# Nanobody replacements against the regulatory protein for glycine cleavage pathway

The target was the regulatory protein for glycine cleavage pathway from Gammaproteobacteria.

Target sequence: MSKRLPPLNALRVFDAAARHLSFTRAAEELFVTQAAVSHQIKSLEDFLGLKLFRRRNRSLLLTEEGQSYFLDIKEIFSQLTEATRKLQARSAKGGADGEFTTQFCHPVAGAQALQL

Starting nanobody, numbered sequentially: QVQLQESGGGLVQAGGSLRLSCAASGRRGLLNIMGWFRQAPGKEREFVATVNWLTDDTVYADFVKGRFTLSRDNAKNMVYLQMNSLKPEDTAVYYCGASEGGPDENGRTPYDYWGQGTQVTVSS

Predicted structure:
């Protein structure tokens, strides 16, 4: 269908992998294995028909396409996090509404705390 | 490919301030980390401060302890180091370095590009 989104879990994995430029560190953040990160990135690249990462010697780098896409995904996830935070902040949860740094309304380390 | 040019060094009295600039030219948009290093005569080059170009995360060496502030201008591909409360011990050649990639297998970021350096001299 012409309106299908990319695999959403692969986007979550891509965001972490791009921020760290390390599949190992992304895996640590997401509580998965490095192999799982690699498979999700491959799946996303196959969906897109292009490469988002490349290697040079010992380092992982974004391609030009990967950098452009990361900037878009970073903004999209920022908006998703903000929308979620606004909805949760309306709830009466027995606490004060606070800044981003308060214990109230900050999503736990799950998907909603995607990124800052 | 990428060329780094430092500027803003000079002579300043202890307690004074300087602002260093590093301009990146060439293949823009592929840099990941840029930062500042310094080397005093007879000493090894040491880390001062870095910024991750994609995430805006900054890291400072302990010895700067809030005296130096790193900032950047994305439109101009510039990184700045505001140095306040300068001490004679801060006298060194300050180098801009940049990397295109993330950490290697040992967790270290290999810096691919270096500027020529700019002299900072702090008199007492």
């Amino acid at each position: 269908m012409s309106k299908r989104l990319p695999p959403l879990n692969a986007l979550r994995v891509f965001d972490a992998a791009a921020r760290h430029l390390s599949f190992t560190r992304a895996a640590e953040e997401l509580f998965v294995t490095q192999a799982a990160v690699s498979h999700q990135i491959k799946s996303l690249e196959d969906f897109l028909g292009l490469k988002l990462f490349r290697r040079r010697n010992r380092s992982l780098l974004l391609t030009e396409e990967g950098q452009s896409y990361f900037l878009d995904i970073k903004e999209i996830f920022s908006q998703l996090t903000e929308a979620t935070r606004k909805l949760q902040a309306r709830s009466a949860k027995g606490g004060a509404d606070g800044e981003f740094t308060t214990q109230f309304c900050h999503p736990v380390a799950g998907a909603q705390a995607l990124q800052l | 490919q990428v060329q780094l040019q430092e500027s803003g060094g000079g002579l300043v009295q202890a307690g004074g301030s300087l602002r260093l600039s590093c301009a990146a030219s060439g293949r823009r948009g592929l840099l990941n980390i840029m930062g500042w290093f310094r080397q005093a005569p007879g000493k090894e080059r040491e880390f001062v401060a870095t910024v991750n170009w994609l995430t805006d995360d900054t890291v400072y060496a302990d010895f700067v302890k809030g005296r130096f502030t790193l900032s950047r201008d994305n439109a101009k591909n510039m990184v700045y180091l505001q140095m306040n409360s300068l001490k004679p011990e801060d006298t060194a050649v300050y180098y801009c370095g940049a990397s295109e990639g993330g950490p290697d297998e040992n967790g270290r970021t290999p810096y691919d590009y270096w500027g020529q350096g700019t002299q900072v001299t702090v008199s007492s």

All structures were predicted, and each outcome reflects a computed assessment of the interface rather than a measurement.

## G29I, G102L and D112E

The first candidate combined G29I in CDR1 with G102L and D112E in CDR3, and was inferior by the score to the starting design. Two flexible glycines became bulky and hydrophobic, and an acidic side chain lengthened. Neither design could be placed reliably on the target, so contacts offered no explanation.

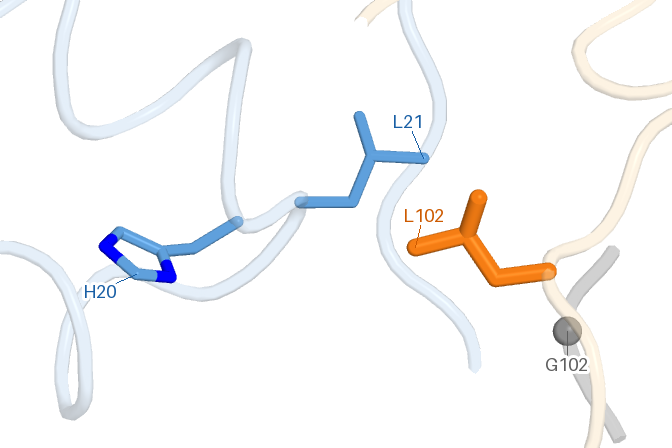
G102L near target H20 and L21, with the old binder laid onto the new pose (old side chain gray, new orange, target residues blue). In every panel, a dashed line is a polar contact in that particular model; the text goes by what most predictions agree on, which may be fewer bonds.

## G101Y, D104M and P110Y

Replacing three CDR3 residues, through G101Y, D104M and P110Y, was predicted to diminish binding. The larger side chains did not settle the nanobody into a dependable pose, and their separate effects remained unknown.

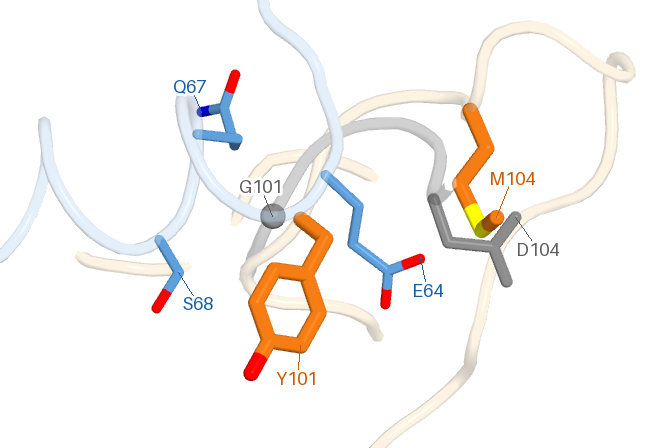
G101Y and D104M with target E64, Q67 and S68, the old binder laid onto the new pose.

## L30K

L30K in CDR1 gave a predicted loss. It exchanged a hydrophobic side chain for a flexible, positively charged one, but placement was uncertain with either, so no particular contact could be blamed.

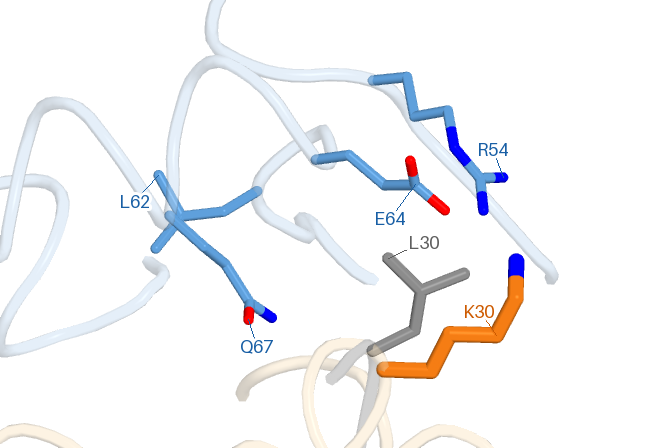
L30K with target R54, L62, E64 and Q67.

## L30K and P103G

Pairing L30K with P103G in CDR3 was also inferior by the score. Glycine should loosen a loop that proline constrains, but no trustworthy pose emerged. The starting design remained the incumbent.

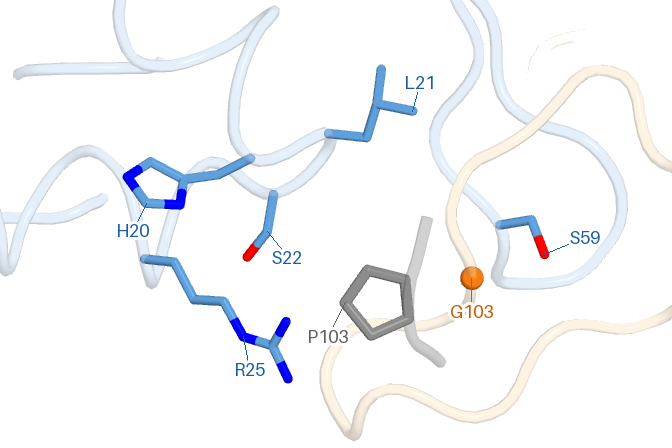
P103G with target H20, L21, S22, R25 and S59.

## I33F and N52Y

I33F in CDR1 and N52Y in CDR2 were together predicted to boost binding. A credible pose appeared, with both new rings against L21, a loop residue of the target. Y52 also lay against target R19 and hydrogen-bonded to the backbone of A18, both in the preceding helix. Tyrosine plausibly suited this spot because it can cover nonpolar surface while reaching a polar partner. Both replacements were carried forward.

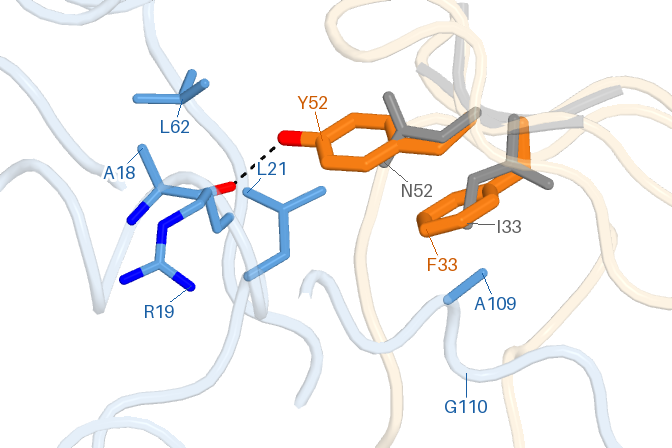
N52Y and I33F with target A18, R19, L21 and L62, the old binder laid onto the new pose.

## F33I

Reversing one of those replacements with F33I produced a predicted loss. F33 had rested against target L21, whereas with isoleucine the pose became uncertain again despite the retained Y52. Phenylalanine therefore contributed in this background, perhaps because its broad ring covered the leucine better than a shorter, branched side chain could.

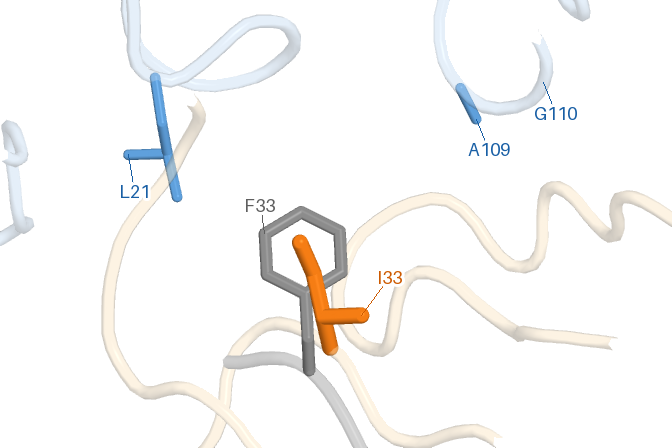
F33I with target L21, A109 and G110.

## T55V and P110G

The candidate carrying T55V in CDR2 and P110G in CDR3 was far inferior by the score. In the incumbent, T55 had leaned on F70 in a target helix, and P110 had grazed target S59 and L114. The candidate had no reliable placement. Removing the threonine hydroxyl or loosening CDR3 could each have been responsible.

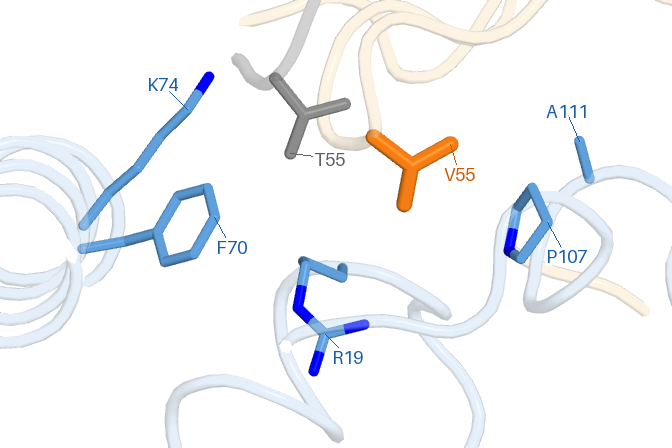
T55V with target R19, F70, K74, P107 and A111.

## L30V and T55N

A predicted loss followed L30V and T55N. Binder L30 had contacted target E64, and T55 had contacted F70 along the same helical stretch, but the candidate's pose was no longer well defined. Valine has less reach than leucine, and asparagine lacks the methyl group of threonine, so either replacement might have weakened the packing.

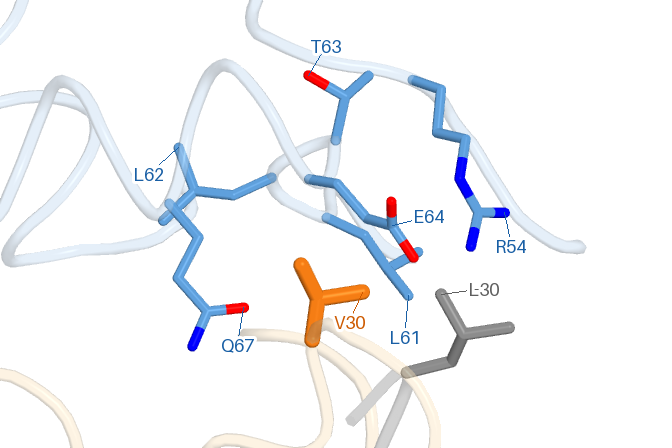
L30V with target R54, L61, L62, T63, E64 and Q67.

## N32L, W53I and P110E

N32L in CDR1, W53I in CDR2 and P110E in CDR3 jointly yielded a predicted gain. The pose shifted, and L32 kept the asparagine's contact with target L21 while adding Q67. Position 53 had no consistent partner before or after. Position 110 exchanged glancing contacts with target S59 and L114 for equally faint ones with R56 and N57.

Leucine may have fitted better beside the hydrophobic L21, and glutamate may have complemented the charge of R56, but neither was tested alone. All three replacements entered the incumbent.

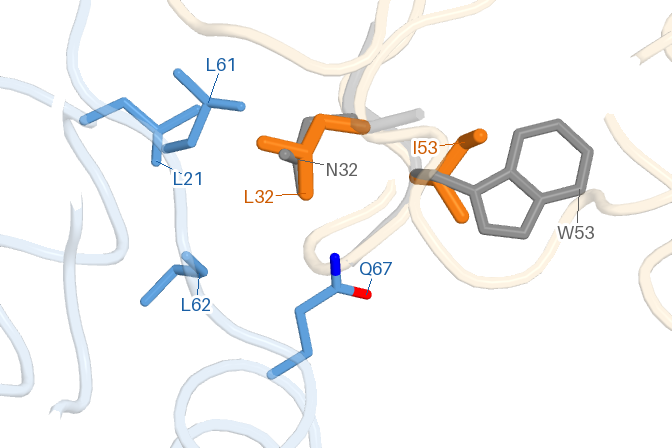
N32L and W53I with target L21, L61, L62 and Q67.

## P103S

P103S was predicted to diminish binding sharply. The proline had only brushed target H20, L21, R25 and S59, yet with serine the nanobody could not be positioned with confidence. Such light contacts hardly explained the effect. Proline may instead have held CDR3 in a useful shape.

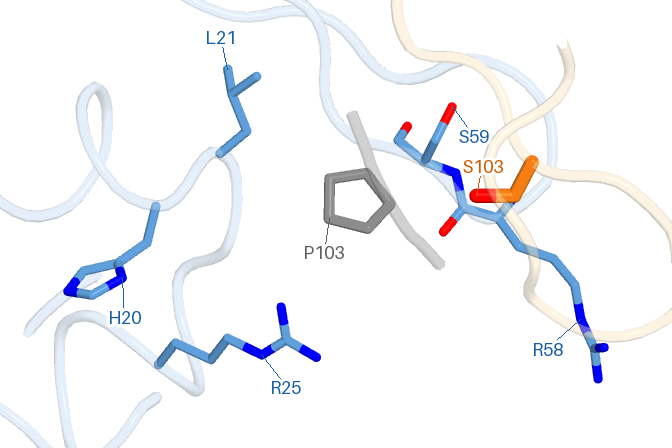
P103S with target H20, L21, R25, R58 and S59, the variant laid onto the earlier design's pose.

## G102H

G102H in CDR3 brought a large predicted loss. The backbone of G102 had hydrogen-bonded to that of L60 in a target strand, and histidine left no dependable pose. Glycine probably allowed a close approach or a backbone conformation that a bulky side chain could not.

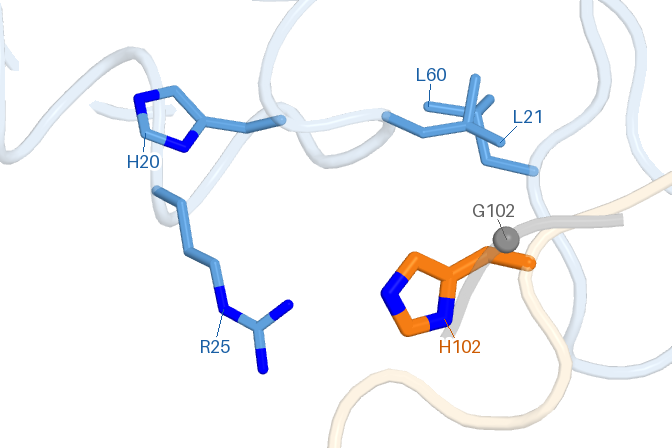
G102H with target H20, L21, R25 and L60.

## L54S

With L54S in CDR2, the candidate was markedly inferior by the score. L54 had nestled against Q67, F70 and L71 on one face of a target helix. Serine, small and polar, presumably could not cover this largely hydrophobic patch, and the pose became unreliable.

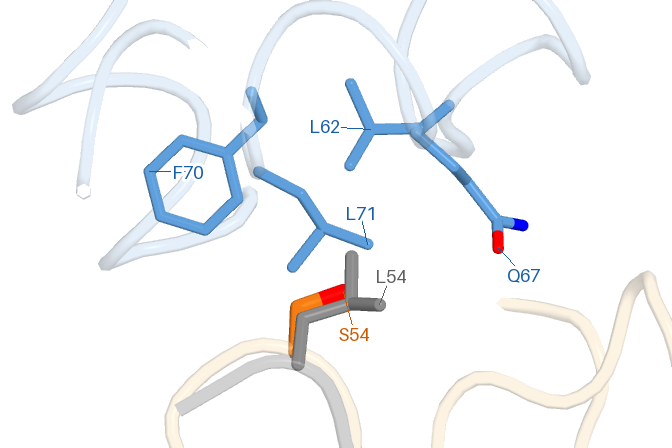
L54S with target L62, Q67, F70 and L71, the variant laid onto the earlier design's pose.

## T109I

T109I in CDR3 was superior by the score and was carried forward. The threonine had lacked a stable partner, whereas isoleucine just reached L114 near the target's C-terminus. A nonpolar side chain suited that neighbor, although so marginal a contact may not have accounted for the whole predicted gain.

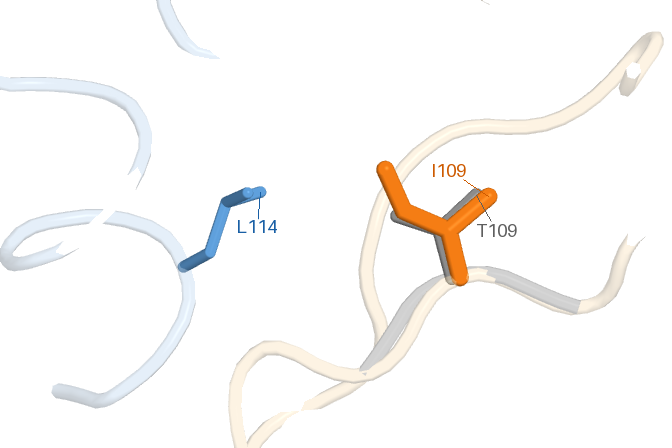
T109I with target L114, the old binder laid onto the new pose.

## G101D, P103H and I109W

Together, G101D, P103H and I109W were predicted to diminish binding greatly. G101 had skimmed target R56, S59, L60 and L61, P103 had lightly met H20, L21, R58 and S59, and I109 had grazed L114. With three larger residues in CDR3, no convincing pose remained. Losing proline could have mattered, as with P103S, but crowding at position 101 or 109 was also possible.

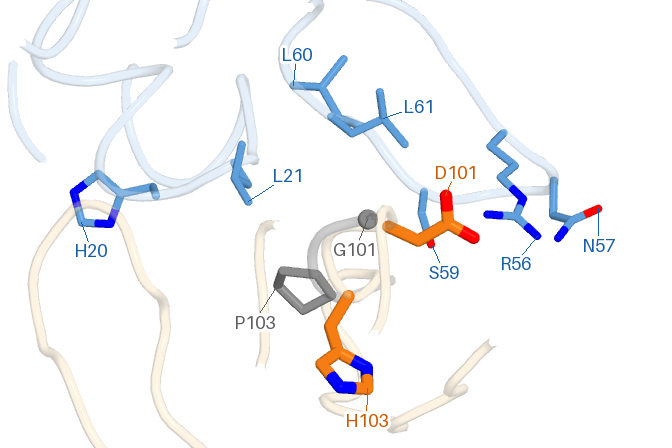
G101D and P103H with target H20, L21, R56, N57, S59, L60 and L61.

## T55A

T55A resulted in a predicted loss. The threonine's contact with target F70 disappeared, leaving alanine only a fleeting touch with K74. Alanine was probably too small to reach the ring. Size was not necessarily the only requirement, since the similarly sized valine and asparagine had also appeared in inferior candidates, albeit alongside other replacements.

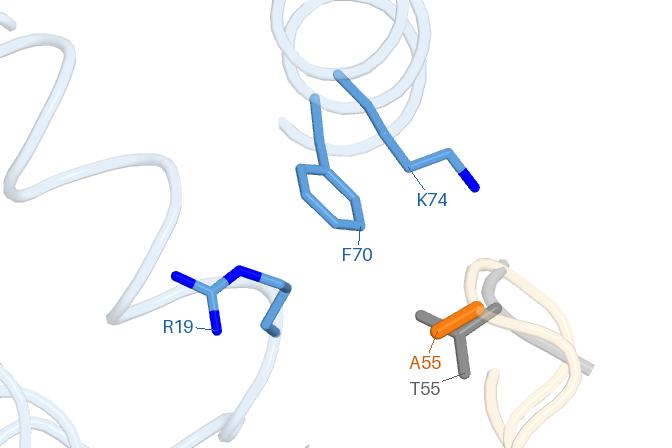
T55A with target R19, F70 and K74.

## V59Y

V59Y in CDR2 left predicted binding essentially unchanged. A faint contact with target A111 gave way to another with C105, suggesting a peripheral position with little use for a larger ring. The incumbent kept valine.

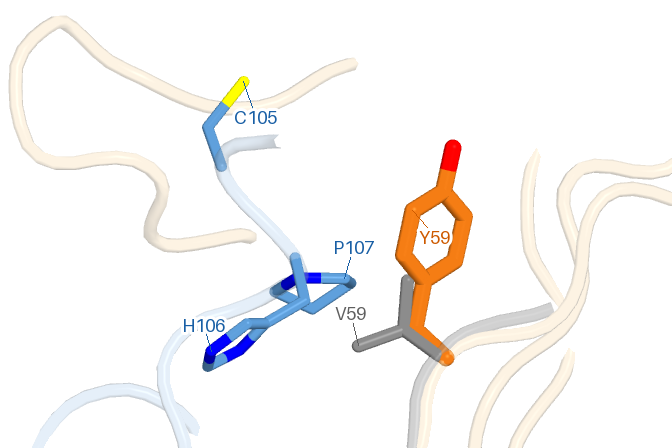
V59Y with target C105, H106 and P107, the old binder laid onto the new pose.

## The final design

The best design overall carried N32L, I33F, N52Y, W53I, T109I and P110E. It was far superior by the score to the start, although its interface was predicted with only moderate confidence.

Final sequence: QVQLQESGGGLVQAGGSLRLSCAASGRRGLLLFMGWFRQAPGKEREFVATVYILTDDTVYADFVKGRFTLSRDNAKNMVYLQMNSLKPEDTAVYYCGASEGGPDENGRIEYDYWGQGTQVTVSS

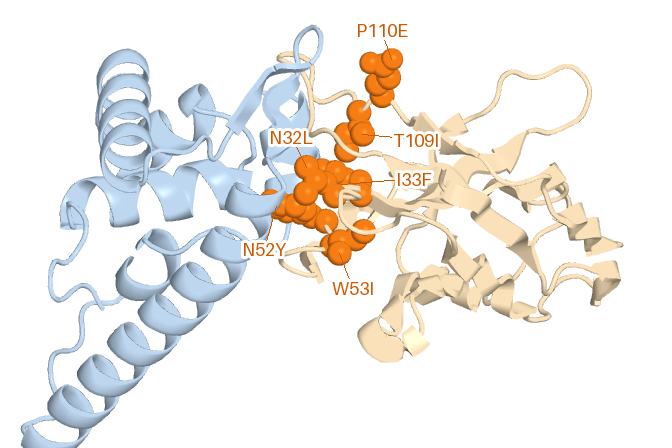
The final complex, with the target pale blue, the binder pale orange and side chains differing from the start as orange spheres.

## What the predictions favored

The predictions favored hydrophobic and aromatic side chains around target L21, supplied by binder L32, F33 and Y52. Phenylalanine was preferred to isoleucine at position 33, and Y52 added a hydrogen bond to the target's A18 backbone.

Along the target helix from E64 to K74, they favored leucine at binder position 54, against Q67, F70 and L71, and threonine at 55, against F70. Binder L30 lay against E64, while the backbones of L30 and L54 hydrogen-bonded to target Q67 and K74, respectively.

In CDR3, they favored glycine at 102 for backbone pairing with target L60, proline at 103 and isoleucine at 109. Binder D104 rested against target R58 and D112 formed a salt bridge with R56, so acidic residues appeared to suit this basic region, though neither was tested alone.

The predictions argued against shrinking the side chains at 54 or 55, adding bulk at 102 and giving up the proline at 103.